The starting design is a 118-residue nanobody (VHH) directed at an SCP2 domain-containing protein from a Gemmatimonadota bacterium. All structures and binding outcomes described here are computed predictions, and none comes from an experiment.

Target sequence: MLQVLSLRGLLEAIAPELTERLRKAKQATGEIGLRVRGETVGLAWDGERLTVGEGKGDWVEIGQDGVMKMVLGLVPVEQVVEGEREDVAMLRAAFPVQGTATGVWG

Starting design: QVQLVEYGGGSVQAGGYLRLSCVASGSISNFFAIGWYRQAPGKERELVASIIGGSFILYADSVKGRFTISRDNAKNTVYLQMNSLKPEDTAVYYCAARDRSYPTYFYWGQGTQVTVSS

Computed backbone of the complex, before any changes:
Amino acid sequence: MLQVLSLRGLLEAIAPELTERLRKAKQATGEIGLRVRGETVGLAWDGERLTVGEGKGDWVEIGQDGVMKMVLGLVPVEQVVEGEREDVAMLRAAFPVQGTATGVWG
Amino acid sequence: QVQLVEYGGGSVQAGGYLRLSCVASGSISNFFAIGWYRQAPGKERELVASIIGGSFILYADSVKGRFTISRDNAKNTVYLQMNSLKPEDTAVYYCAARDRSYPTYFYWGQGTQVTVSS
């Protein structure tokens, strides 16, 4: 039985999908760290690839349950980032809220 | 257009087990994520387990060590093995998937009832 125990491992595994989303969104280049339970993982977007690293720059704090909601697109990034941050455009493009193709389920 | 159908729900006593199946109308390898959610009466839906990016597995803390998600790509089926069931596991269980498209869409099954009696 396998569980995801690593924020970095999860982000590395989905980085190709995040790259595609950022490319299609024509997202401006930038870097942002994600901090969960004191662990920080950096996301760096150079216009062509999203790179996952140690996150030595600025970061946003995300509640433990917020990571899963953000990755799955269940709520807007703004709902899971702690504090009032206006500089989350890259995260919004990488983790868009999904539309529902059939009915709404709670 | 994707259809997801859940099978395997039912009633069981506490400590028992059930195995749910979710059959997709298309290839499940094409989804960004596919997994299980549940909703108990009067509560919000919650993630139970999901396979993300083809290989990463997430579980809710409440089911960790008791539930196992798995898949069979040849059958376009995702399973949820539920062991050591508790009354608080009683809920409607939904299979749900998120595609890889941009913008993305989330597809839900109709749900299957799981009832665990004390």
């Amino acid at each position: 039985m396998l569980q995801v125990l690593s924020l970095r491992g999860l982000l590395e595994a989905i980085a190709p999908e995040l790259t595609e989303r950022l490319r299609k969104a024509k997202q401006a280049t930038g870097e942002i760290g994600l901090r969960v339970r004191g662990e920080t993982v950096g996301l760096a977007w150079d216009g062509e690839r999203l790179t996952v690293g140690e996150g030595k720059g600025d970061w946003v704090e995300i509640g433990q349950d917020g990571v899963m909601k953000m990755v799955l697109g269940l709520v807007p990034v703004e709902q899971v980032v702690e504090g009032e941050r206006e500089d989350v455009a890259m995260l919004r493009a990488a983790f868009p809220v999904q539309g529902t193709a059939t009915g709404v389920w709670g | 257009q994707v259809q997801l159908v859940e099978y395997g729900g039912g009633s069981v006593q506490a400590g028992g087990y059930l195995r749910l199946s979710c059959v997709a109308s298309g290839s499940i390898s094409n989804f960004f994520a596919i997994g299980w959610y549940r909703q108990a009466p009067g509560k919000e839906r919650e993630l139970v387990a999901s396979i993300i990016g083809g290989s990463f597995i997430l579980y809710a803390d409440s089911v960790k060590g008791r539930f196992t998600i798995s898949r069979d790509n040849a059958k376009n089926t995702v399973y949820l093995q539920m062991n050591s069931l508790k009354p608080e596991d009683t809920a409607v269980y939904y299979c749900a998937a998120r595609d890889r498209s941009y913008p993305t869409y989330f597809y839900w099954g109709q749900g299957t009832q799981v009832t665990v009696s004390s």

Numbering runs sequentially along each chain, without an antibody scheme, and residues belong to the binder unless labelled as the target's.

Phe32 of CDR1 and Ile52, Phe56 and Leu58 of CDR2 cover a largely hydrophobic helical surface that includes target Leu10, Ile14, Met68, Val71 and Leu72. In CDR3, Arg98 lies near target Arg21, Arg100 pairs with target Glu17, and Thr104 and Phe106 make backbone hydrogen bonds with a target strand. Each trial modifies the incumbent, the best design so far.

## Trial 1

In p.Phe56Leu/p.Leu58Gly/p.Tyr105His, three side chains shrink. Phe56 contacts target Val4, Gly9, Leu10 and Ala13, Leu58 contacts target Val4 and Met68, and Tyr105 rests on target Gly99. Put simply, the substitutions are predicted to make the binder stick less tightly. No reliable pose emerges, though reduced hydrophobic coverage by CDR2 is a plausible cause.

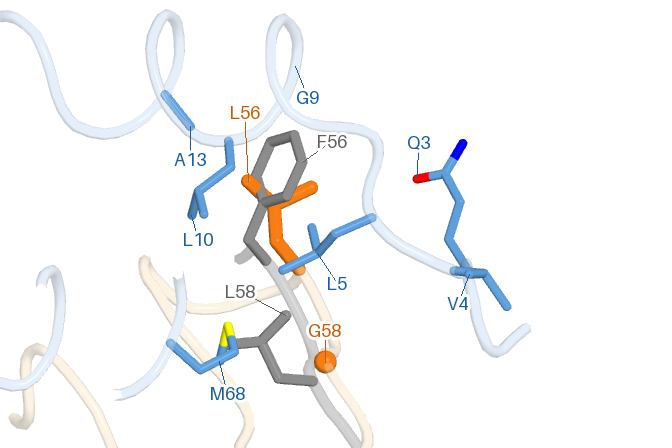
Substitutions p.Phe56Leu/p.Leu58Gly near target Val4, Leu10 and Met68, with old side chains gray, new ones orange and target residues blue. Each close-up shows one of several predicted models, with close polar atoms joined by dashes; the text goes by what most predictions agree on, which may be fewer bonds.

## Trial 2

The pair p.Phe56Lys/p.Tyr107Leu replaces the same CDR2 ring and a CDR3 tyrosine lying against target Ala101. This variant's predicted binding is weaker than the incumbent's. Its placement is uncertain, but a charged lysine probably suits the nonpolar patch around target Leu10 poorly.

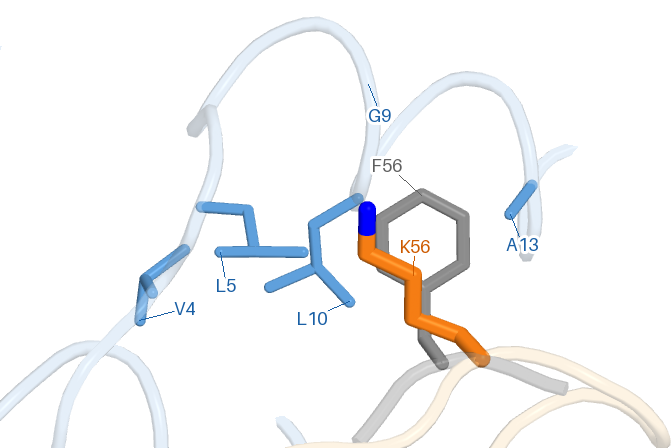
Substitution p.Phe56Lys beside target Val4, Leu10 and Ala13.

## Trial 3

With p.Arg98Phe/p.Arg100Tyr, two CDR3 arginines become aromatic. Arg98 hydrogen-bonds to the backbone of target Val71 and Leu72, while Arg100 forms a salt bridge with target Glu17. We would expect binding to be weaker than the incumbent's. The new contacts are unresolved, but neither ring can form that salt bridge, which may contribute.

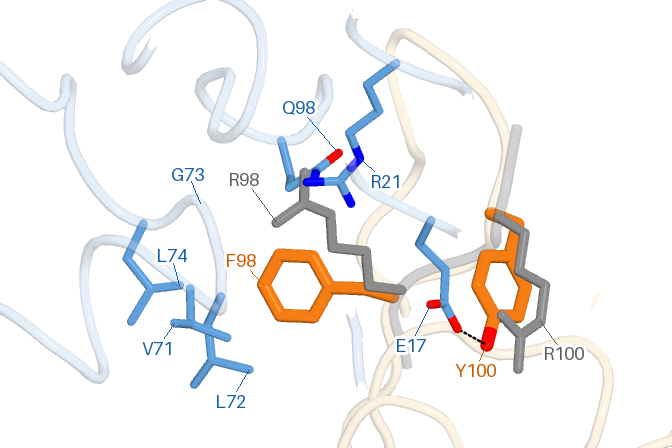
Substitutions p.Arg98Phe/p.Arg100Tyr near target Glu17, Arg21 and Leu72.

## Trial 4

The set p.Arg98Tyr/p.Arg100Asp/p.Tyr102Trp alters the same arginines along with Tyr102, which leans on target Lys24. The mutant is predicted to bind less avidly than the incumbent. It has no dependable pose, although Asp100 could turn attraction to target Glu17 into repulsion.

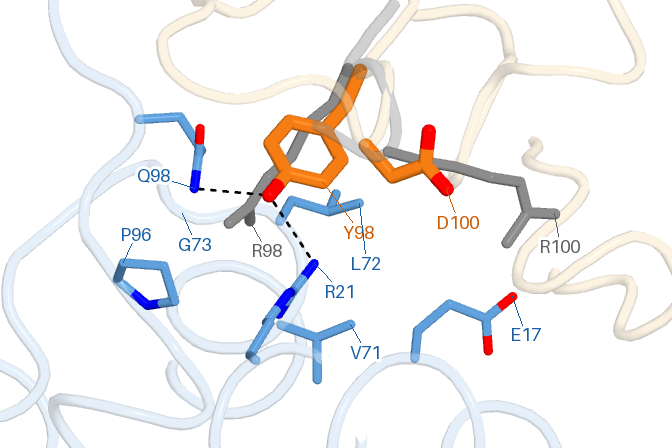
Substitutions p.Arg98Tyr/p.Arg100Asp near target Glu17, Arg21 and Gln98.

## Trial 5

In p.Arg98Glu/p.Tyr102Gly, the charge near target Arg21 is reversed and the ring against target Lys24 is removed. The modelled complex holds together more tightly than the incumbent's, and both substitutions are carried forward.

Glu98 gives up the arginine's hydrogen bonds but stays against target Leu72 and hydrogen-bonds to target Gln98. Gly102 only grazes target Lys24. Framework contacts also shift, with Asp61 gaining a backbone hydrogen bond to target Met1. Relief of repulsion from target Arg21 may help, and unlike the earlier replacements of Arg98, this one leaves Arg100 in place. The effect of Gly102 cannot be separated.

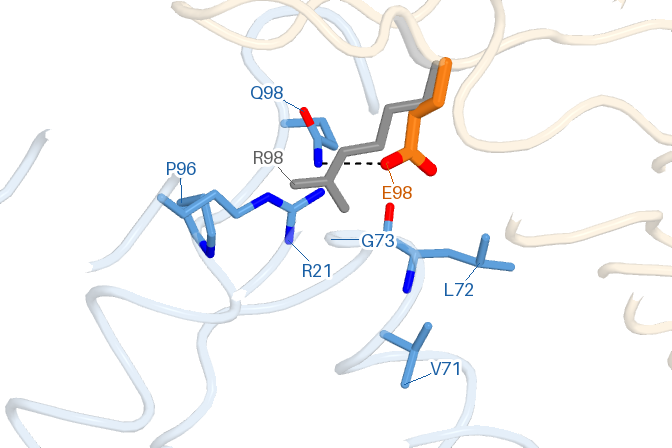
Substitution p.Arg98Glu among target Arg21, Leu72 and Gln98.

## Trial 6

The substitutions p.Phe32Gly/p.Phe56Tyr affect Phe32, seated on target Ile14, Glu17 and Val71, and Phe56, now on target Gly9 and Leu10. In short, they are predicted to make the binder stick far less tightly. No pose is well defined. Deleting the Phe32 ring, which spans two target helices, is the more drastic change and the likelier cause.

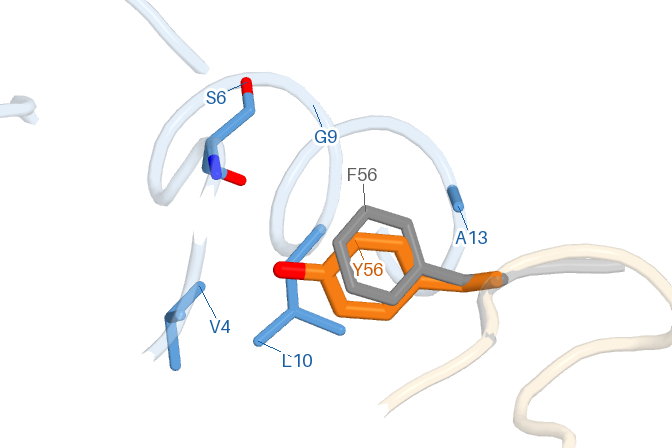
Substitution p.Phe56Tyr, overlaid on the earlier design's pose, near target Gly9, Leu10 and Ala13.

## Trial 7

Next comes p.Gly53Met/p.Phe106Ile/p.Tyr107Leu. Gly53 in CDR2 scarcely reaches target Ala13 and Ile14, Phe106 lies on target Leu74 and Gln98, and Tyr107 has no persistent partner. Computed binding is stronger than the incumbent's, and all three substitutions are kept.

Met53 packs against target Ile14, while Leu107 makes only glancing contacts. Ile106 restores the starting design's backbone hydrogen bonds to target Gly99 and Ala101, and Trp108 adds others to target Ala101 and Gly103. Ser101 gains a hydrogen bond to target Glu17, although Glu98 loses its bond to target Gln98. Added nonpolar packing and longer strand pairing could both explain the gain.

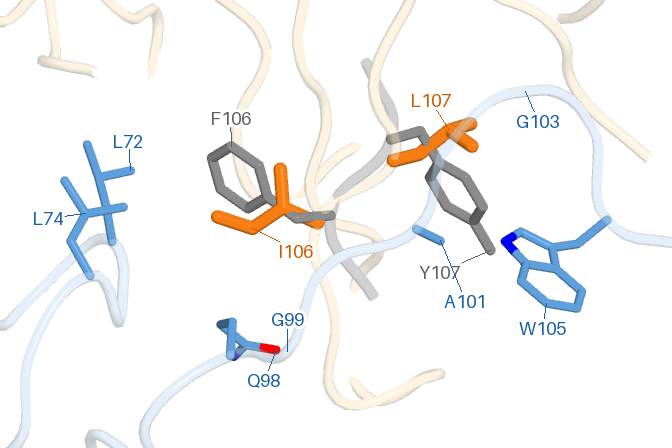
Substitutions p.Phe106Ile/p.Tyr107Leu alongside target Gln98, Gly99, Ala101 and Gly103.

## Trial 8

In p.Phe32Trp/p.Glu98Trp, tryptophans replace the ring on target Ile14, Glu17 and Val71 and the glutamate on target Leu72. We would expect binding to be far weaker than the incumbent's. The variant cannot be placed with confidence; one or both indoles may be too bulky for this surface.

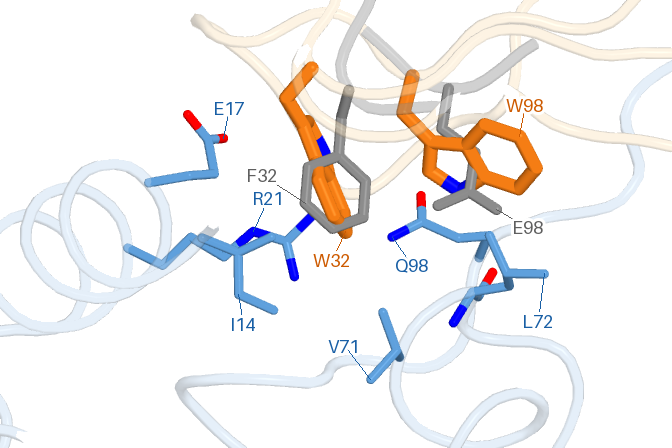
Substitutions p.Phe32Trp/p.Glu98Trp near target Ile14, Arg21, Val71 and Leu72.

## Trial 9

The single substitution p.Met53Leu changes a side chain resting on target Ile14. The mutant is predicted to bind far less avidly than the incumbent. Leu53 still touches that residue, while Ser101 loses its hydrogen bond to target Glu17. Branched leucine may fit less easily than flexible methionine, but the contacts do not account for so large a drop.

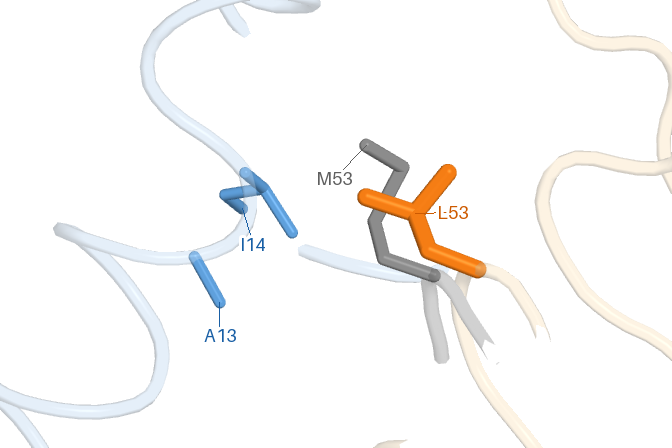
Substitution p.Met53Leu beside target Ala13 and Ile14.

## Trial 10

With p.Leu58Pro, proline replaces the CDR2 leucine that contacts target Met68. The complex is modelled as tighter than the incumbent's, so Pro58 is retained. It touches the same methionine, and the contacts leave the gain unexplained. Proline's restricted backbone may steady CDR2 in a suitable shape.

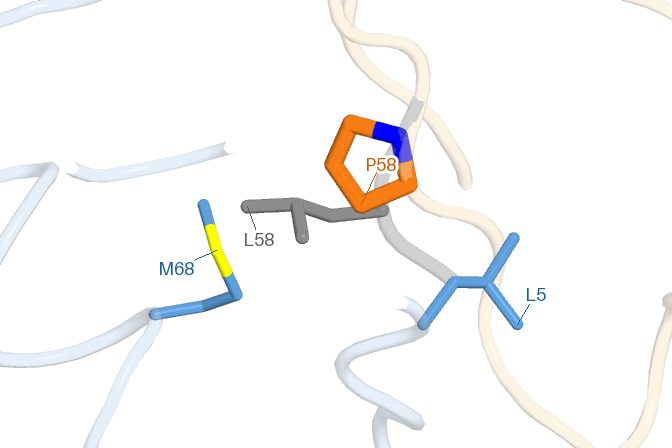
Substitution p.Leu58Pro beside target Leu5 and Met68.

## Trial 11

The pair p.Phe32Tyr/p.Ile52Val adds a hydroxyl to the ring on target Ile14, Glu17 and Val71 and shortens a side chain on target Leu72. Put simply, the binder is predicted to stick far less tightly. With no trustworthy pose, either a buried hydroxyl or looser packing could be responsible.

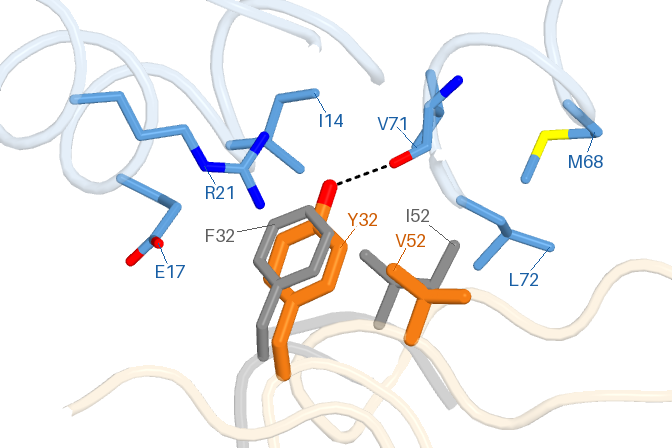
Substitutions p.Phe32Tyr/p.Ile52Val near target Ile14, Val71 and Leu72.

## Trial 12

Here p.Phe32Tyr is made alone, at the same site between the target helices. Its predicted binding is far weaker than the incumbent's. Tyr32 keeps target Ile14 and Glu17 but loses target Val71. Also lost are a backbone hydrogen bond between Ser101 and target Glu17 and the contact of Leu107 with target Ala101. The site appears to accommodate the hydroxyl poorly, which could also explain trial 11.

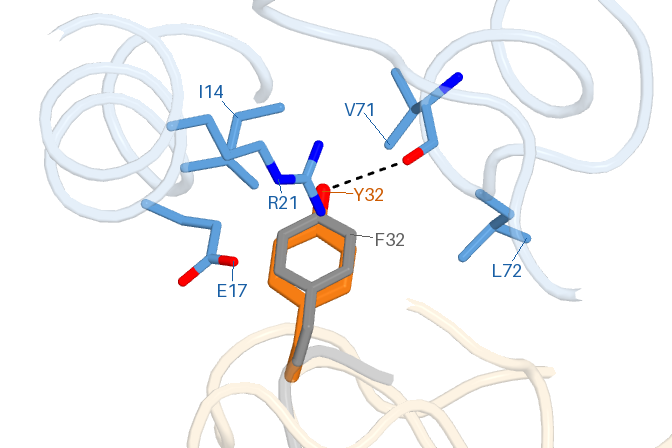
Substitution p.Phe32Tyr among target Ile14, Glu17 and Val71.

## Trial 13

In p.Phe56Tyr, the hydroxyl goes on the CDR2 ring contacting target Leu10. We would expect binding on par with that of the incumbent, which stays. Tyr56 keeps that contact, touches target Leu5 and hydrogen-bonds to its backbone, while Leu107 loses target Ala101. This site seems to have room for a hydroxyl, which points to Gly32 as the liability in trial 6.

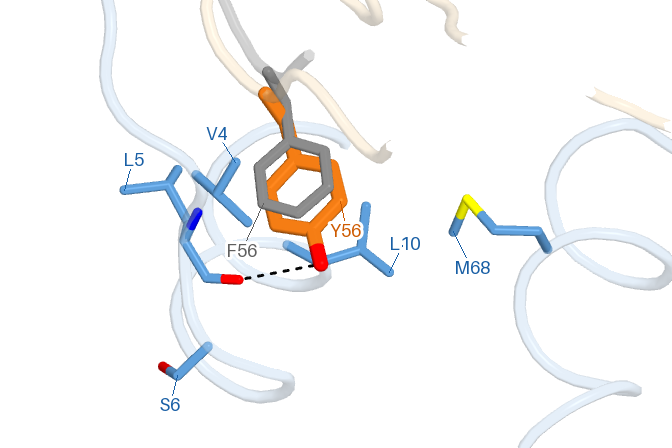
Substitution p.Phe56Tyr beside target Leu5 and Leu10.

## Trial 14

The combination p.Ile52Val/p.Phe56Tyr changes residues touching target Leu72 and Leu10, respectively. The mutant is expected to bind about as avidly as the incumbent and is not adopted. Val52 only brushes the target, Tyr56 lies on target Leu5 and Leu10, and Trp108 picks up target Thr102. The full reach of Ile52 appears dispensable, at least alongside Tyr56.

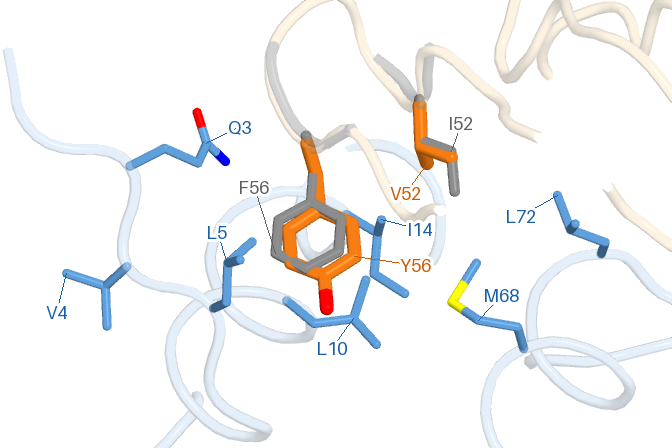
Substitutions p.Ile52Val/p.Phe56Tyr near target Leu5, Leu10 and Leu72.

## Trial 15

The set p.Phe32Tyr/p.Phe56Tyr/p.Ser101Gly alters both helix-facing rings and Ser101, which hydrogen-bonds to target Glu17 and Lys24. The modelled complex is far less tight than the incumbent's, and the binder sits differently. Tyr32 moves to target Met68 and Leu72, Tyr56 hydrogen-bonds to the backbone of target Ser6, and Gly101 has no lasting contact. Tyr32 is the main suspect, given its effect alone.

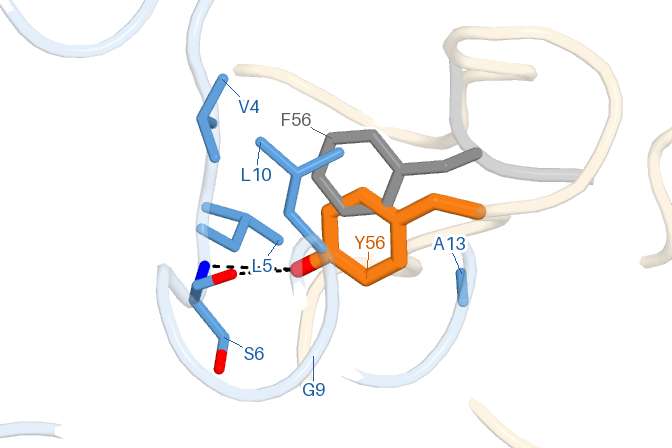
Substitution p.Phe56Tyr near target Ser6, Gly9 and Leu10.

## Trial 16

In p.Ile52Thr/p.Arg100Gly/p.Pro103Asp, the outgoing residues respectively touch target Leu72, pair with target Glu17 and skim target Gln98. In short, the changes are predicted to make the binder stick far less tightly. No convincing pose results. Loss of the salt bridge, a more flexible CDR3 and a polar threonine on a nonpolar surface may all contribute.

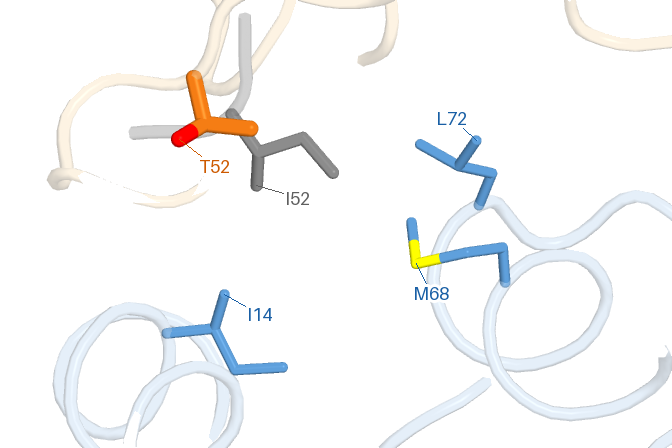
Substitution p.Ile52Thr, overlaid on the earlier design's pose, near target Ile14, Met68 and Leu72.

## Trial 17

The pair p.Gly102His/p.Tyr105Gln replaces a glycine in marginal contact and a tyrosine lying along target Gly99, Thr100 and Ala101. Computed binding is on par with the incumbent's, and neither substitution is kept. His102 finds no stable partner, and Gln105 hardly reaches the strand. Backbone hydrogen bonds involving Ser101 and Ile106 disappear, while Arg100 gains packing against target Glu17. The contacts do not explain why these losses cost so little.

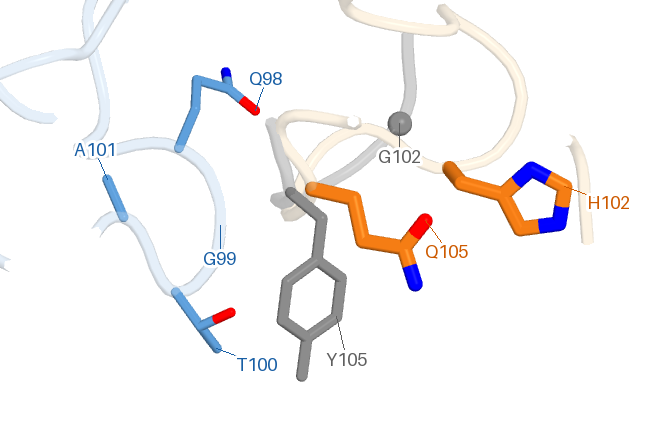
Substitutions p.Gly102His/p.Tyr105Gln with target Gln98, Gly99, Thr100 and Ala101.

## Trial 18

With p.Leu107Val, a side chain now touching target Ala101 and Gly103 is shortened. We would expect binding much like the incumbent's, so Leu107 remains. Val107 makes no consistent contact, while Thr104 gains one with target Gln98. Backbone pairing probably matters more here than this side chain does.

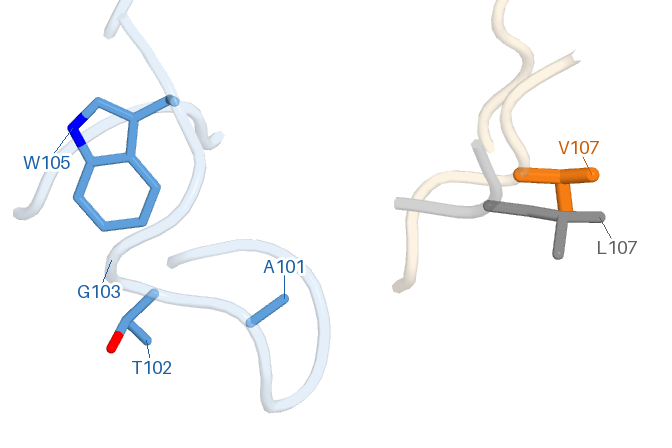
Substitution p.Leu107Val near target Ala101, Gly103 and Trp105.

## Trial 19

On its own, p.Ser101Gly removes a hydroxyl that hydrogen-bonds to target Glu17. The mutant is predicted to bind about as the incumbent does, and serine is retained. Gly101 preserves the backbone hydrogen bonds to target Glu17 and Lys24, suggesting that the side chain adds little.

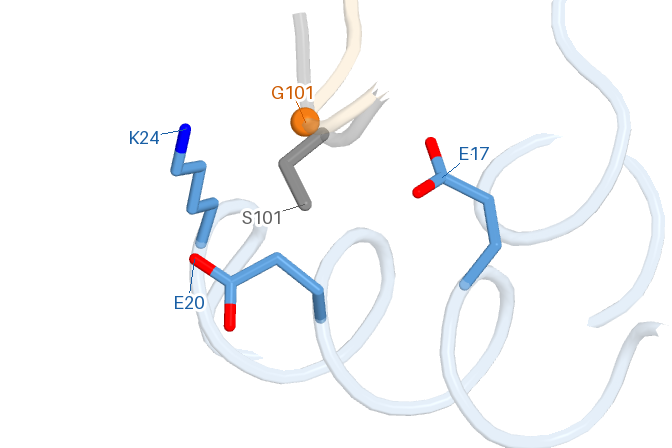
Substitution p.Ser101Gly beside target Glu17, Glu20 and Lys24.

## Final design and target preferences

The best design is the incumbent from trial 10, carrying p.Gly53Met/p.Leu58Pro/p.Arg98Glu/p.Tyr102Gly/p.Phe106Ile/p.Tyr107Leu. Its interface is confidently modelled, and its predicted binding is far stronger than the starting design's.

Final sequence: QVQLVEYGGGSVQAGGYLRLSCVASGSISNFFAIGWYRQAPGKERELVASIIMGSFIPYADSVKGRFTISRDNAKNTVYLQMNSLKPEDTAVYYCAAEDRSGPTYILWGQGTQVTVSS

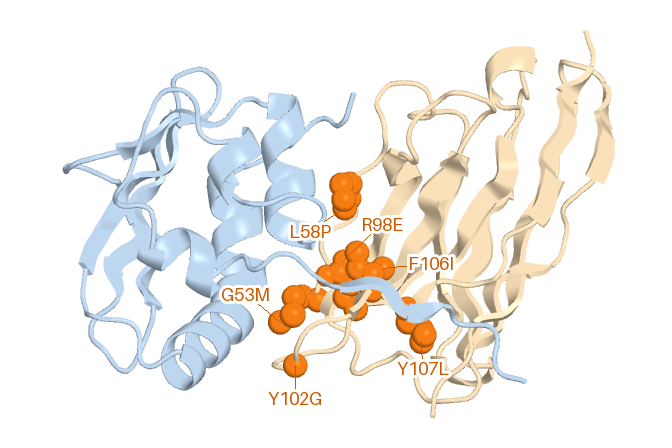
The whole final complex, with the target pale blue, the binder pale orange and side chains that differ from the start as orange spheres.

On the target's helices, the predictions favor closely fitted nonpolar side chains: phenylalanine at binder position 32, methionine at 53 and proline at 58. Position 56 accepts phenylalanine or tyrosine, and position 52 accepts isoleucine or, alongside Tyr56, valine.

In CDR3, they favor Glu98, introduced together with Gly102, and a positive Arg100 facing target Glu17. Binder residues 104 to 108 pair with the target strand through their backbone, and the side chains at 101, 102, 105 and 107 tolerate some change.

The predictions argue most directly against Tyr32 and Leu53, each very costly alone. Combined substitutions also suggest avoiding glycine or tryptophan at 32, leucine or lysine at 56, aromatic residues at 98 and the removal of Arg100.